Researcher: The target is a DUF2622 domain-containing protein from Pseudomonadota: MANFTVRVELHNASSNDYENLHERMEAADFSRTITTTSGEVYHLPNAEYSYSGNKTIEYVRDLARDTAKRVKPNPAILVTKSDGTRRWSGLDED

The starting nanobody is: QVQLVESGGGLVQTGDSLRLSCAASGRGSSDLAMGWFRQAPGKERELVAAISALGRTTYYADFAKGRFTISRDNAKNMLYLRMSSLKPEDTAVYYCAAFEPGYPLSRPEDYIYWGQGTQVTVSS

Here is the predicted structure of the unmutated complex.
């Protein structure tokens, strides 16, 4: 089981386009939240997602790209595979 | 090619519970979102519930909320629909379906694979 942090930027996009992106990304198992080992849930920054699965980084990148492309052409996608640890500040608790 | 085989349908009475199963097989089947559709005689096929490939996101039609639960077991490559508080209007052929991830679960698109269906009949 690996954790990935995914950042998506849509170009020439409205707020409605980002809502469409969120729905489609969640349908593809990307989450807008992260959960601590103690069970606390935090909201990621806008257009950032978490993916947890036994997949390659290339699979996760392609899934995110293909999902975002259905909303707007030429999305910018960055995927980072966690080494098991993430840290944050200023995220809203769920 | 993905193949889907439903089981668990039958004749039940109003108020009963029933669990439908769908066995999925074929290359890439565990990477697909899945769902249940139903079709009553003379009506259009309608979405009942859908679930994402890893099972983290679900969708339910309004008539199913609170009564039906969709789940999947990716180790066994199985999809389930647990139906409770069944009513005569739930009488239909229930179909297992699979589709590409990245579409809204409430409105899947042209990438649907279908099972042959299983009959559920709810008597009054």
């Amino acid at each position: 089981m690996a954790n990935f942090t995914v950042r998506v930027e849509l170009h020439n996009a409205s707020s409605n386009d980002y809502e469409n992106l969120h729905e489609r990304m969640e349908a593809a198992d990307f989450s807008r939240t992260i959960t601590t080992t103690s069970g606390e849930v935090y909201h990621l920054p806008n257009a950032e997602y978490s993916y947890s699965g036994n997949k390659t980084i290339e699979y996760v990148r392609d899934l995110a790209r293909d999902t975002a492309k259905r909303v707007k052409p030429n999305p910018a996608i960055l995927v980072t595979k966690s080494d098991g640890t993430r840290r944050w500040s200023g995220l809203d608790e769920d | 090619q993905v193949q889907l085989v439903e089981s668990g349908g039958g004749l039940v009475q109003t108020g009963d519970s029933l669990r439908l199963s769908c066995a999925a097989s074929g290359r890439g089947s565990s990477d697909l979102a899945m769902g249940w559709f139903r079709q009553a005689p003379g009506k259009e096929r309608e979405l009942v519930a859908a679930i994402s490939a890893l099972g983290r996101t679900t969708y339910y039609a309004d008539f199913a909320k609170g009564r039906f639960t969709i789940s999947r077991d990716n180790a066994k490559n199985m999809l389930y629909l647990r139906m409770s508080s069944l009513k005569p209007e739930d009488t239909a052929v229930y179909y297992c379906a699979a589709f590409e991830p990245g579409y809204p679960l409430s409105r899947p698109e042209d990438y649907i694979y279908w099972g042959q269906g299983t009959q559920v009949t709810v008597s009054s």

How does it sit?

Modeller: The structures and the effects of each mutation are computed by a model, not measured. Numbering runs sequentially along each chain, without an antibody scheme. The nanobody's CDR2 gathers around target Asp29, a loop residue, donating hydrogen bonds from side chain and backbone. CDR3 lies against the target's helices, around Glu23, Arg24, Ala27 and Arg70. In CDR1, Asp31 forms a salt bridge with target Lys55.

Researcher: What does the first round, Gly55Pro/Leu105Phe, do?

Modeller: It ranks worse than the start. In CDR2, position 55 only grazes target Asp29 either way, and in CDR3 the phenylalanine rests on target Ala27 as leucine does. Proline may strain the loop, or the ring may fit less well, but the pair cannot be separated.

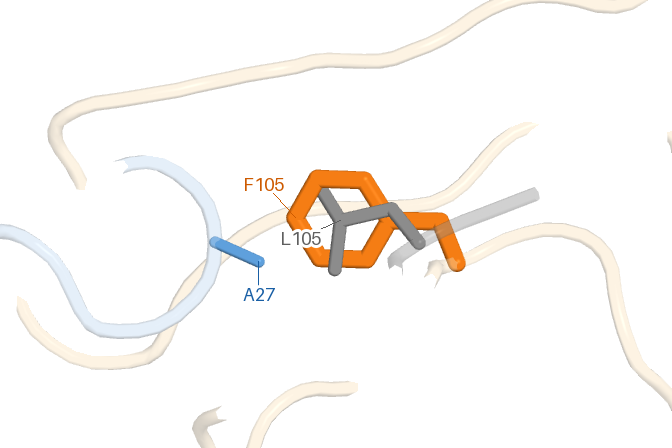
Leu105Phe beside target Ala27, with the old side chain gray, the new one orange and the target blue. Throughout, dashed lines are the polar contacts of just the one model drawn; some don't hold up in repeat predictions, and the text doesn't count them.

Researcher: And Arg56Asn, in CDR2?

Modeller: That is a better predicted binder and becomes the current lead. Arginine reaches across to target Ser52. Asparagine gives that up, keeps the backbone hydrogen bond to target Asp29 and adds another from its side chain. A short amide seems well placed to serve that carboxylate.

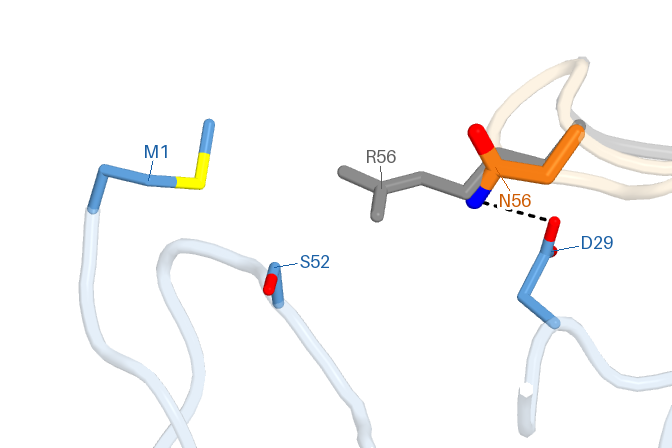
Arg56Asn with target Asp29 and Ser52.

Researcher: What about Asp31Leu in CDR1?

Modeller: The calculation disfavors it. Aspartate pairs with target Lys55 and leans on target Tyr59, whereas leucine hardly reaches either. It probably sacrifices a charge pair with no hydrophobic contact in return.

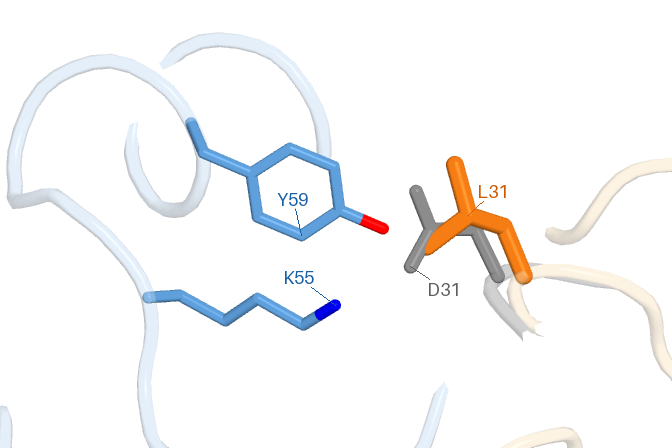
Asp31Leu with target Lys55 and Tyr59.

Researcher: How does Pro104Leu fare, in CDR3?

Modeller: It is predicted to weaken binding. Both side chains lie against target Glu23 and Arg24, so the contacts don't explain it. Proline's restraint on the backbone may help shape the loop.

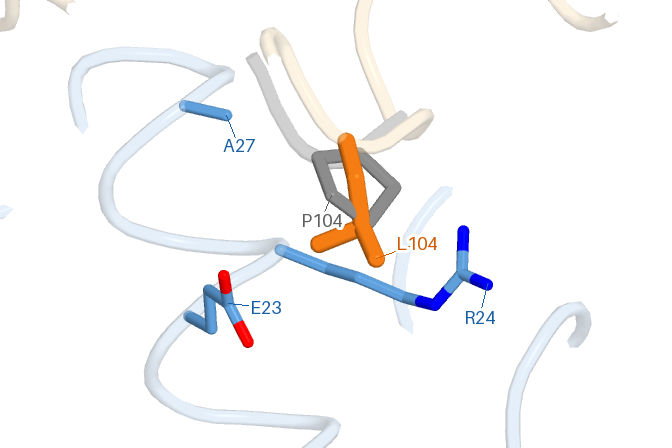
Pro104Leu with target Glu23, Arg24 and Ala27.

Researcher: Back in CDR2, Leu54His?

Modeller: It ranks far worse. Histidine keeps leucine's backbone bond to target Asp29 and its contact with that residue and target Tyr51. But neighbouring contacts go, including the backbone bond from binder Asn56 to target Asp29. A flat, polar ring may seat the loop less well than leucine.

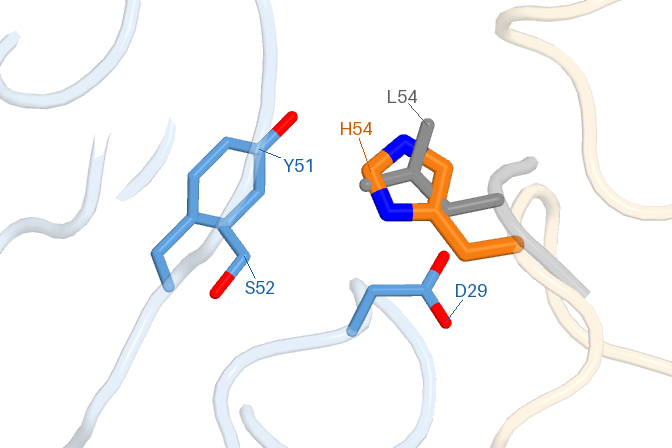
Leu54His with target Asp29, Tyr51 and Ser52.

Researcher: What happens with Tyr103Asn in CDR3?

Modeller: The ranking is essentially unchanged, and the current lead stays. Tyrosine lies against target Arg70 and, in the lead, hydrogen-bonds to it. Asparagine does both and also bonds to target Arg24, while contacts with target Tyr59 and Leu63 are lost elsewhere. The aromatic ring appears dispensable.

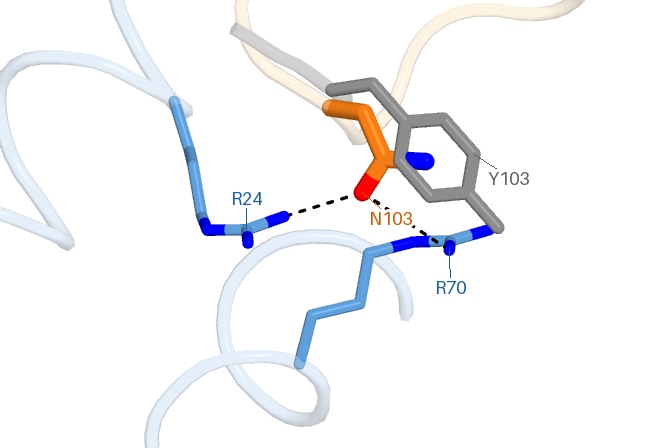
Tyr103Asn with target Arg24 and Arg70.

Researcher: And Ser106Tyr, in the same loop?

Modeller: It is a poorer predicted binder. Serine only brushes target Glu23, while tyrosine presses against it and adds a hydrogen bond. The contacts don't account for the result, which shows that more contact need not be favored.

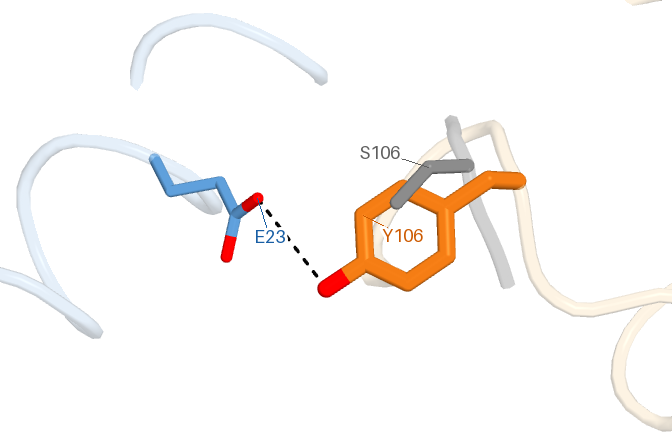
Ser106Tyr with target Glu23.

Researcher: What comes of Ala53Ile/Gly102Arg, across CDR2 and CDR3?

Modeller: The pair is strongly disfavored, and the model cannot place the nanobody reliably. In the lead, both small residues bond through their backbones, Ala53 to target Asp29 and Gly102 to target Arg24. Such close approaches may leave no room for bulk, though either mutation could be responsible.

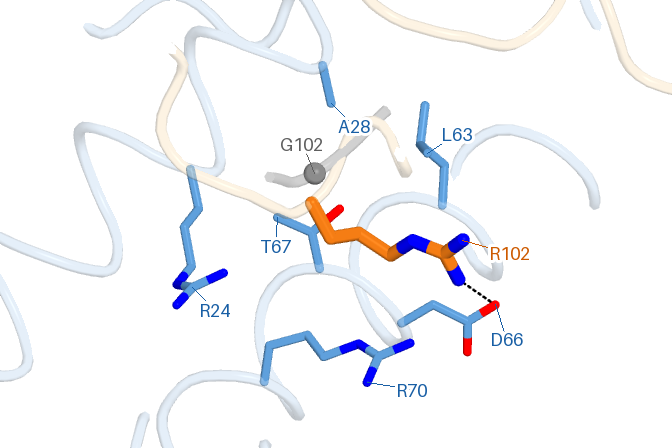
Gly102Arg with target Arg24, Ala28, Leu63 and Arg70.

Researcher: How about Leu54Lys?

Modeller: It is predicted to weaken binding greatly. Lysine retains the contacts with target Asp29 and Tyr51 and even bonds to the backbone of target Ser52, although binder Asp31 slips off target Tyr59. Together with histidine, this suggests that the spot prefers leucine's nonpolar shape, despite the acid nearby.

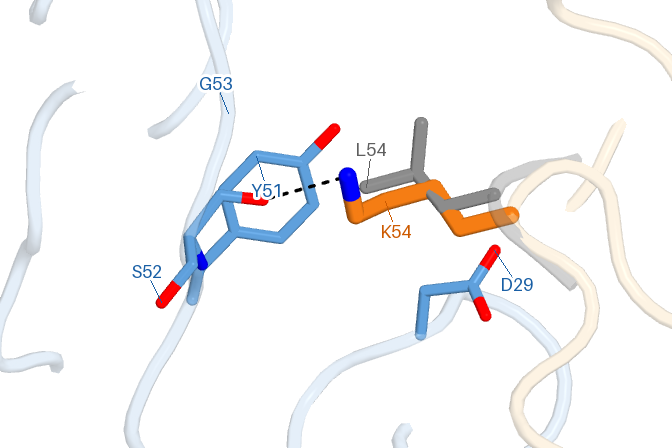
Leu54Lys with target Asp29, Tyr51 and Ser52.

Researcher: And Asp31Tyr?

Modeller: This one ranks worse. Tyrosine lies against both target Lys55 and Tyr59 but cannot form the salt bridge. Since leucine also loses ground here, the negative charge is probably what counts.

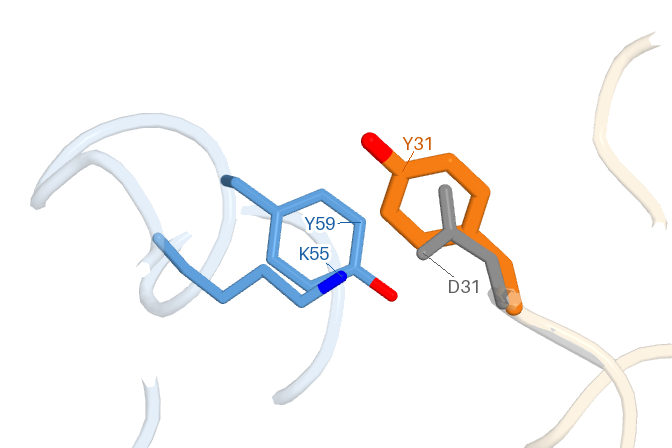
Asp31Tyr with target Lys55 and Tyr59.

Researcher: What does Pro104Ser do?

Modeller: It makes a much poorer predicted binder. Serine gains a hydrogen bond to target Glu23 but loses proline's packing against that residue and target Arg24. Leucine keeps the packing and suffers less, so both nonpolar contact and proline's rigidity plausibly matter.

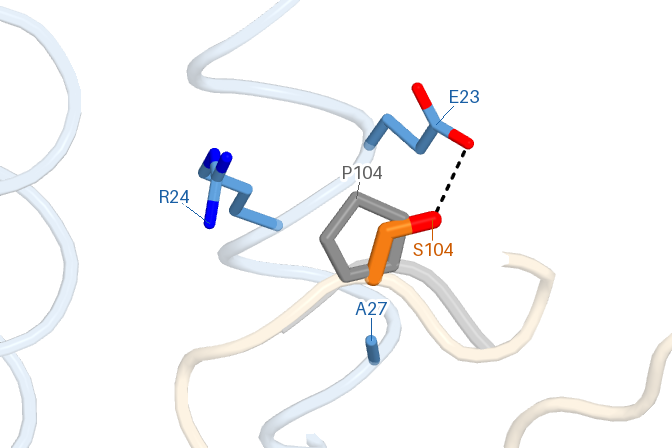
Pro104Ser with target Glu23, Arg24 and Ala27.

Researcher: What about Ser52Asn/Ala53Gly, both in CDR2?

Modeller: They rank far worse, with no dependable pose to inspect. In the lead, the binder's Ser52 side chain and Ala53 backbone both bond to target Asp29. A longer side chain or a looser backbone could upset that arrangement, and this round cannot say which.

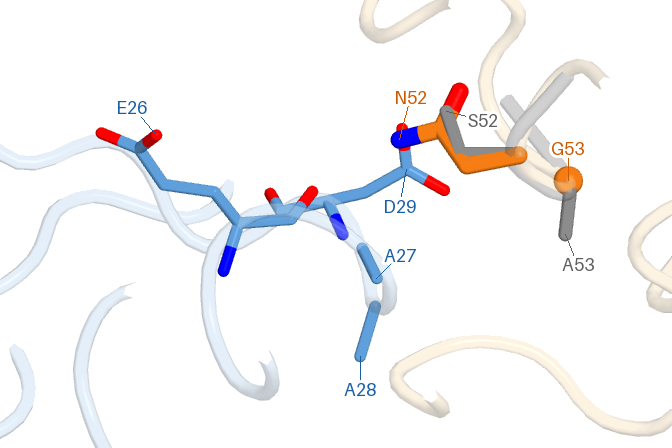
Ser52Asn/Ala53Gly laid onto the earlier design's pose, with target Glu26, Ala27, Ala28 and Asp29.

Researcher: And Ala53Ser alone?

Modeller: It ranks about level with the current lead, so alanine stays. Serine preserves the backbone bond to target Asp29 and adds one from its hydroxyl. The carboxylate already has several partners, so another may be worth little.

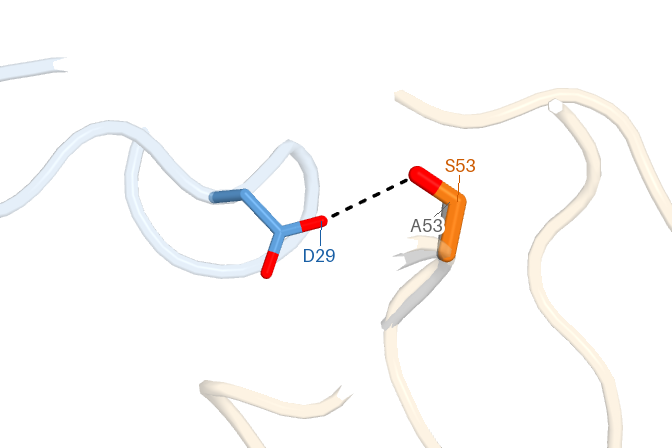
Ala53Ser with target Asp29.

Researcher: How does Asp31Glu/Leu54Pro come out?

Modeller: The calculation heavily disfavors it and settles on no trustworthy pose. Proline lacks the backbone NH that Leu54 offers target Asp29, which makes it a plausible cause. Glutamate keeps the charge that pairs with target Lys55, but its own effect is unknown.

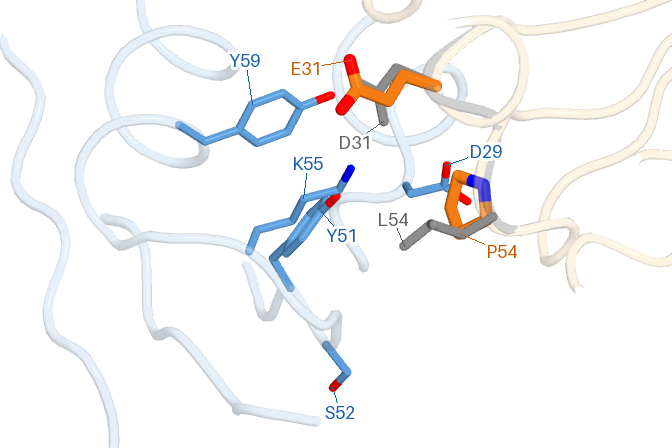
Asp31Glu/Leu54Pro laid onto the earlier design's pose, with target Asp29, Tyr51, Lys55 and Tyr59.

Researcher: What about Tyr103Gln/Arg107His, in CDR3?

Modeller: The pair is predicted to strengthen binding, and joins Asn56 in the current lead. Glutamine still lies against target Arg70, without tyrosine's hydrogen bond. Histidine loses arginine's salt bridge to target Glu23 and makes no lasting contact. However, binder Glu109 and Asp110 now form salt bridges with target Arg70. Less bulk or less positive charge may let these acids approach, but neither mutation can be credited alone.

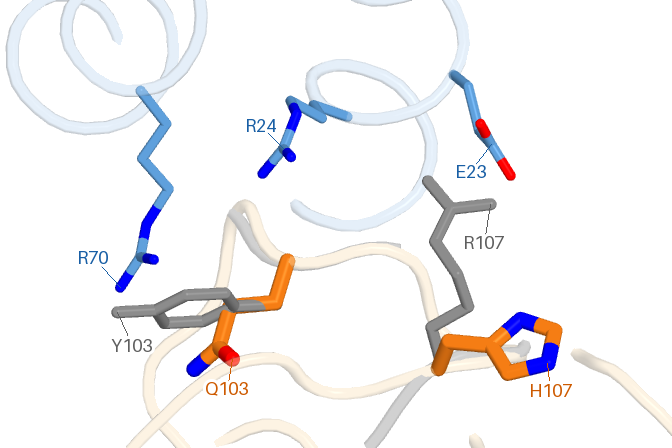
Tyr103Gln/Arg107His with target Glu23, Arg24 and Arg70.

Researcher: From there, Asn56Lys/Gln103Leu?

Modeller: That ranks worse. Lysine reaches the backbone of target Ser52 but gives up asparagine's side-chain bond to target Asp29. Leucine still touches target Arg70, yet the bridges to it from binder Glu109 and Asp110 disappear. Either loss could explain the result.

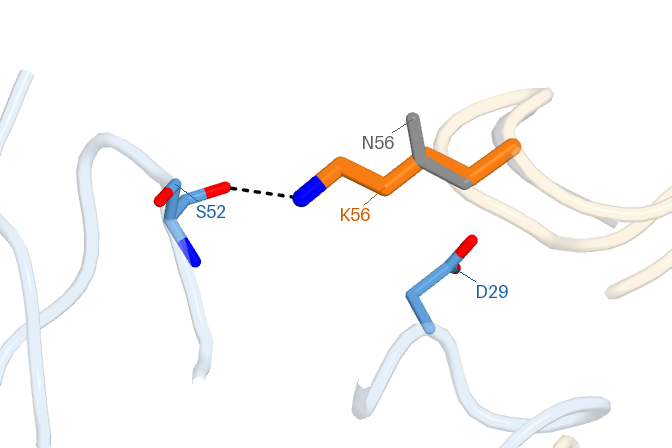
Asn56Lys with target Asp29 and Ser52.

Researcher: And Leu105His?

Modeller: It is a far poorer predicted binder. Leucine sits on target Ala27, whereas histidine finds no stable contact. The salt bridges from binder Glu109 to target Arg24 and Arg70 go too, as does the one from Asp110. This small hydrophobic contact may anchor the surrounding loop.

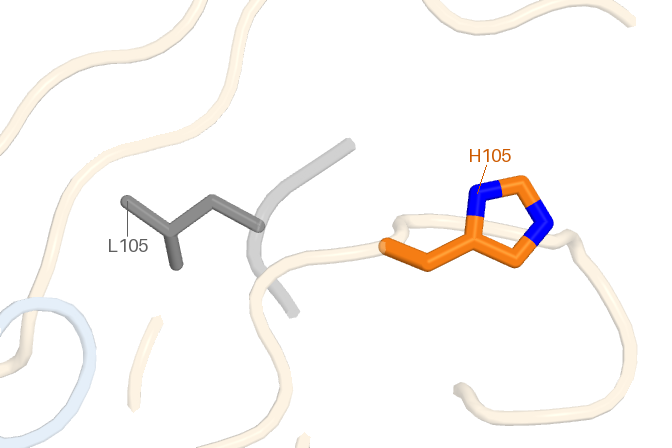
Leu105His, with the old binder laid onto the new pose and no target residue near enough to draw.

Researcher: What does Ser52Met/Pro104Leu give?

Modeller: It ranks much worse, and its placement is too uncertain to read. Methionine lacks the hydroxyl that bonds to target Asp29, and leucine replaces the proline resting on target Arg24. Pro104Leu is already disfavored alone in an earlier lead, so methionine's share is unclear.

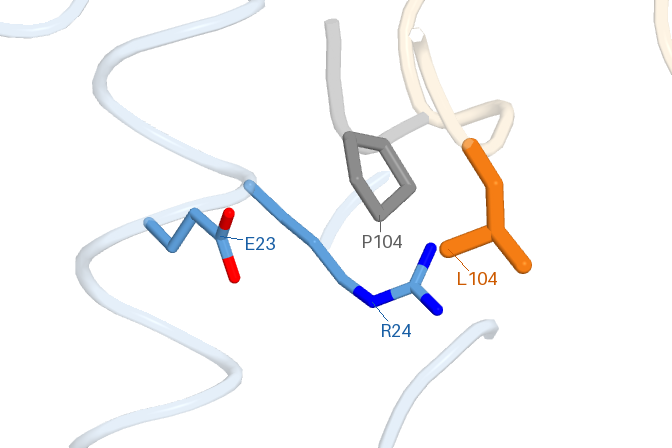
Pro104Leu laid onto the earlier design's pose, with target Glu23 and Arg24.

Researcher: And Asn56Arg/Asp110Gln?

Modeller: Together they are predicted to weaken binding sharply. Arginine again trades the side-chain bond to target Asp29 for one to the backbone of target Ser52. Glutamine loses the salt bridge to target Arg70, and binder Glu109 loses its bridges as well. Both mutations may contribute.

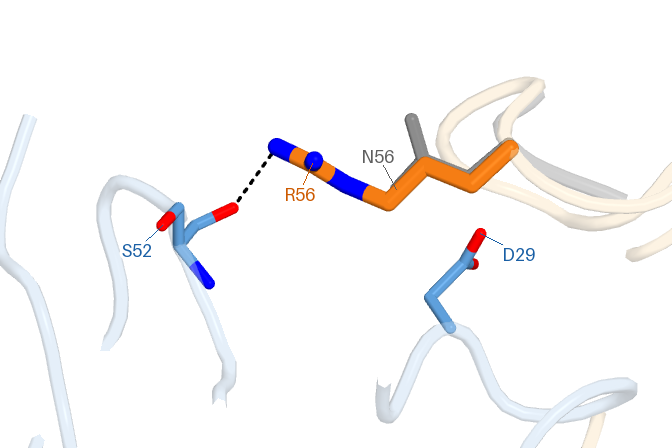
Asn56Arg with target Asp29 and Ser52.

Researcher: Which design is best overall?

Modeller: The one carrying Arg56Asn/Tyr103Gln/Arg107His. It ranks far better than the start and has a confidently predicted interface, though whether it really binds is unknown.

Its sequence is: QVQLVESGGGLVQTGDSLRLSCAASGRGSSDLAMGWFRQAPGKERELVAAISALGNTTYYADFAKGRFTISRDNAKNMLYLRMSSLKPEDTAVYYCAAFEPGQPLSHPEDYIYWGQGTQVTVSS

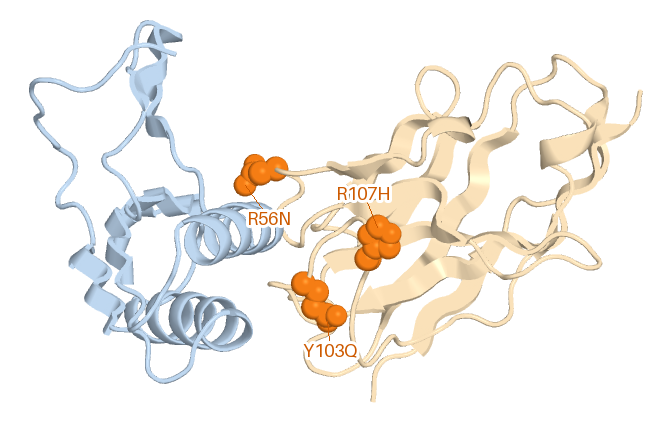
The final complex, with the target pale blue, the binder pale orange and the side chains that differ from the start as orange spheres.

Researcher: So what does this target want from a binder?

Modeller: The predictions favor a compact CDR2 that surrounds target Asp29 with hydrogen bonds: Ser52, alanine or serine at 53, and a short amide at 56. They favor leucine at 54, against target Tyr51, and aspartate at 31, facing target Lys55.

In CDR3, the favored design has Gly102 and Pro104 against target Arg24, Pro101 on target Ala28 and Leu63, and hydrophobic Leu105 on target Ala27. Position 103 tolerates an amide. The binder's Glu100, Glu109 and Asp110 meet target Arg70, with Glu109 also reaching target Arg24, while a salt bridge from 107 appears unnecessary.

The calculations argue against polar or charged replacements for the two leucines, losing the charge at 31, replacing Pro104, and a large ring at 106. Less certainly, since those mutations come in pairs, they disfavor bulk at 52, 53 or 102 and neutralizing Asp110. An extra hydrogen bond alone does not reliably make a better predicted binder.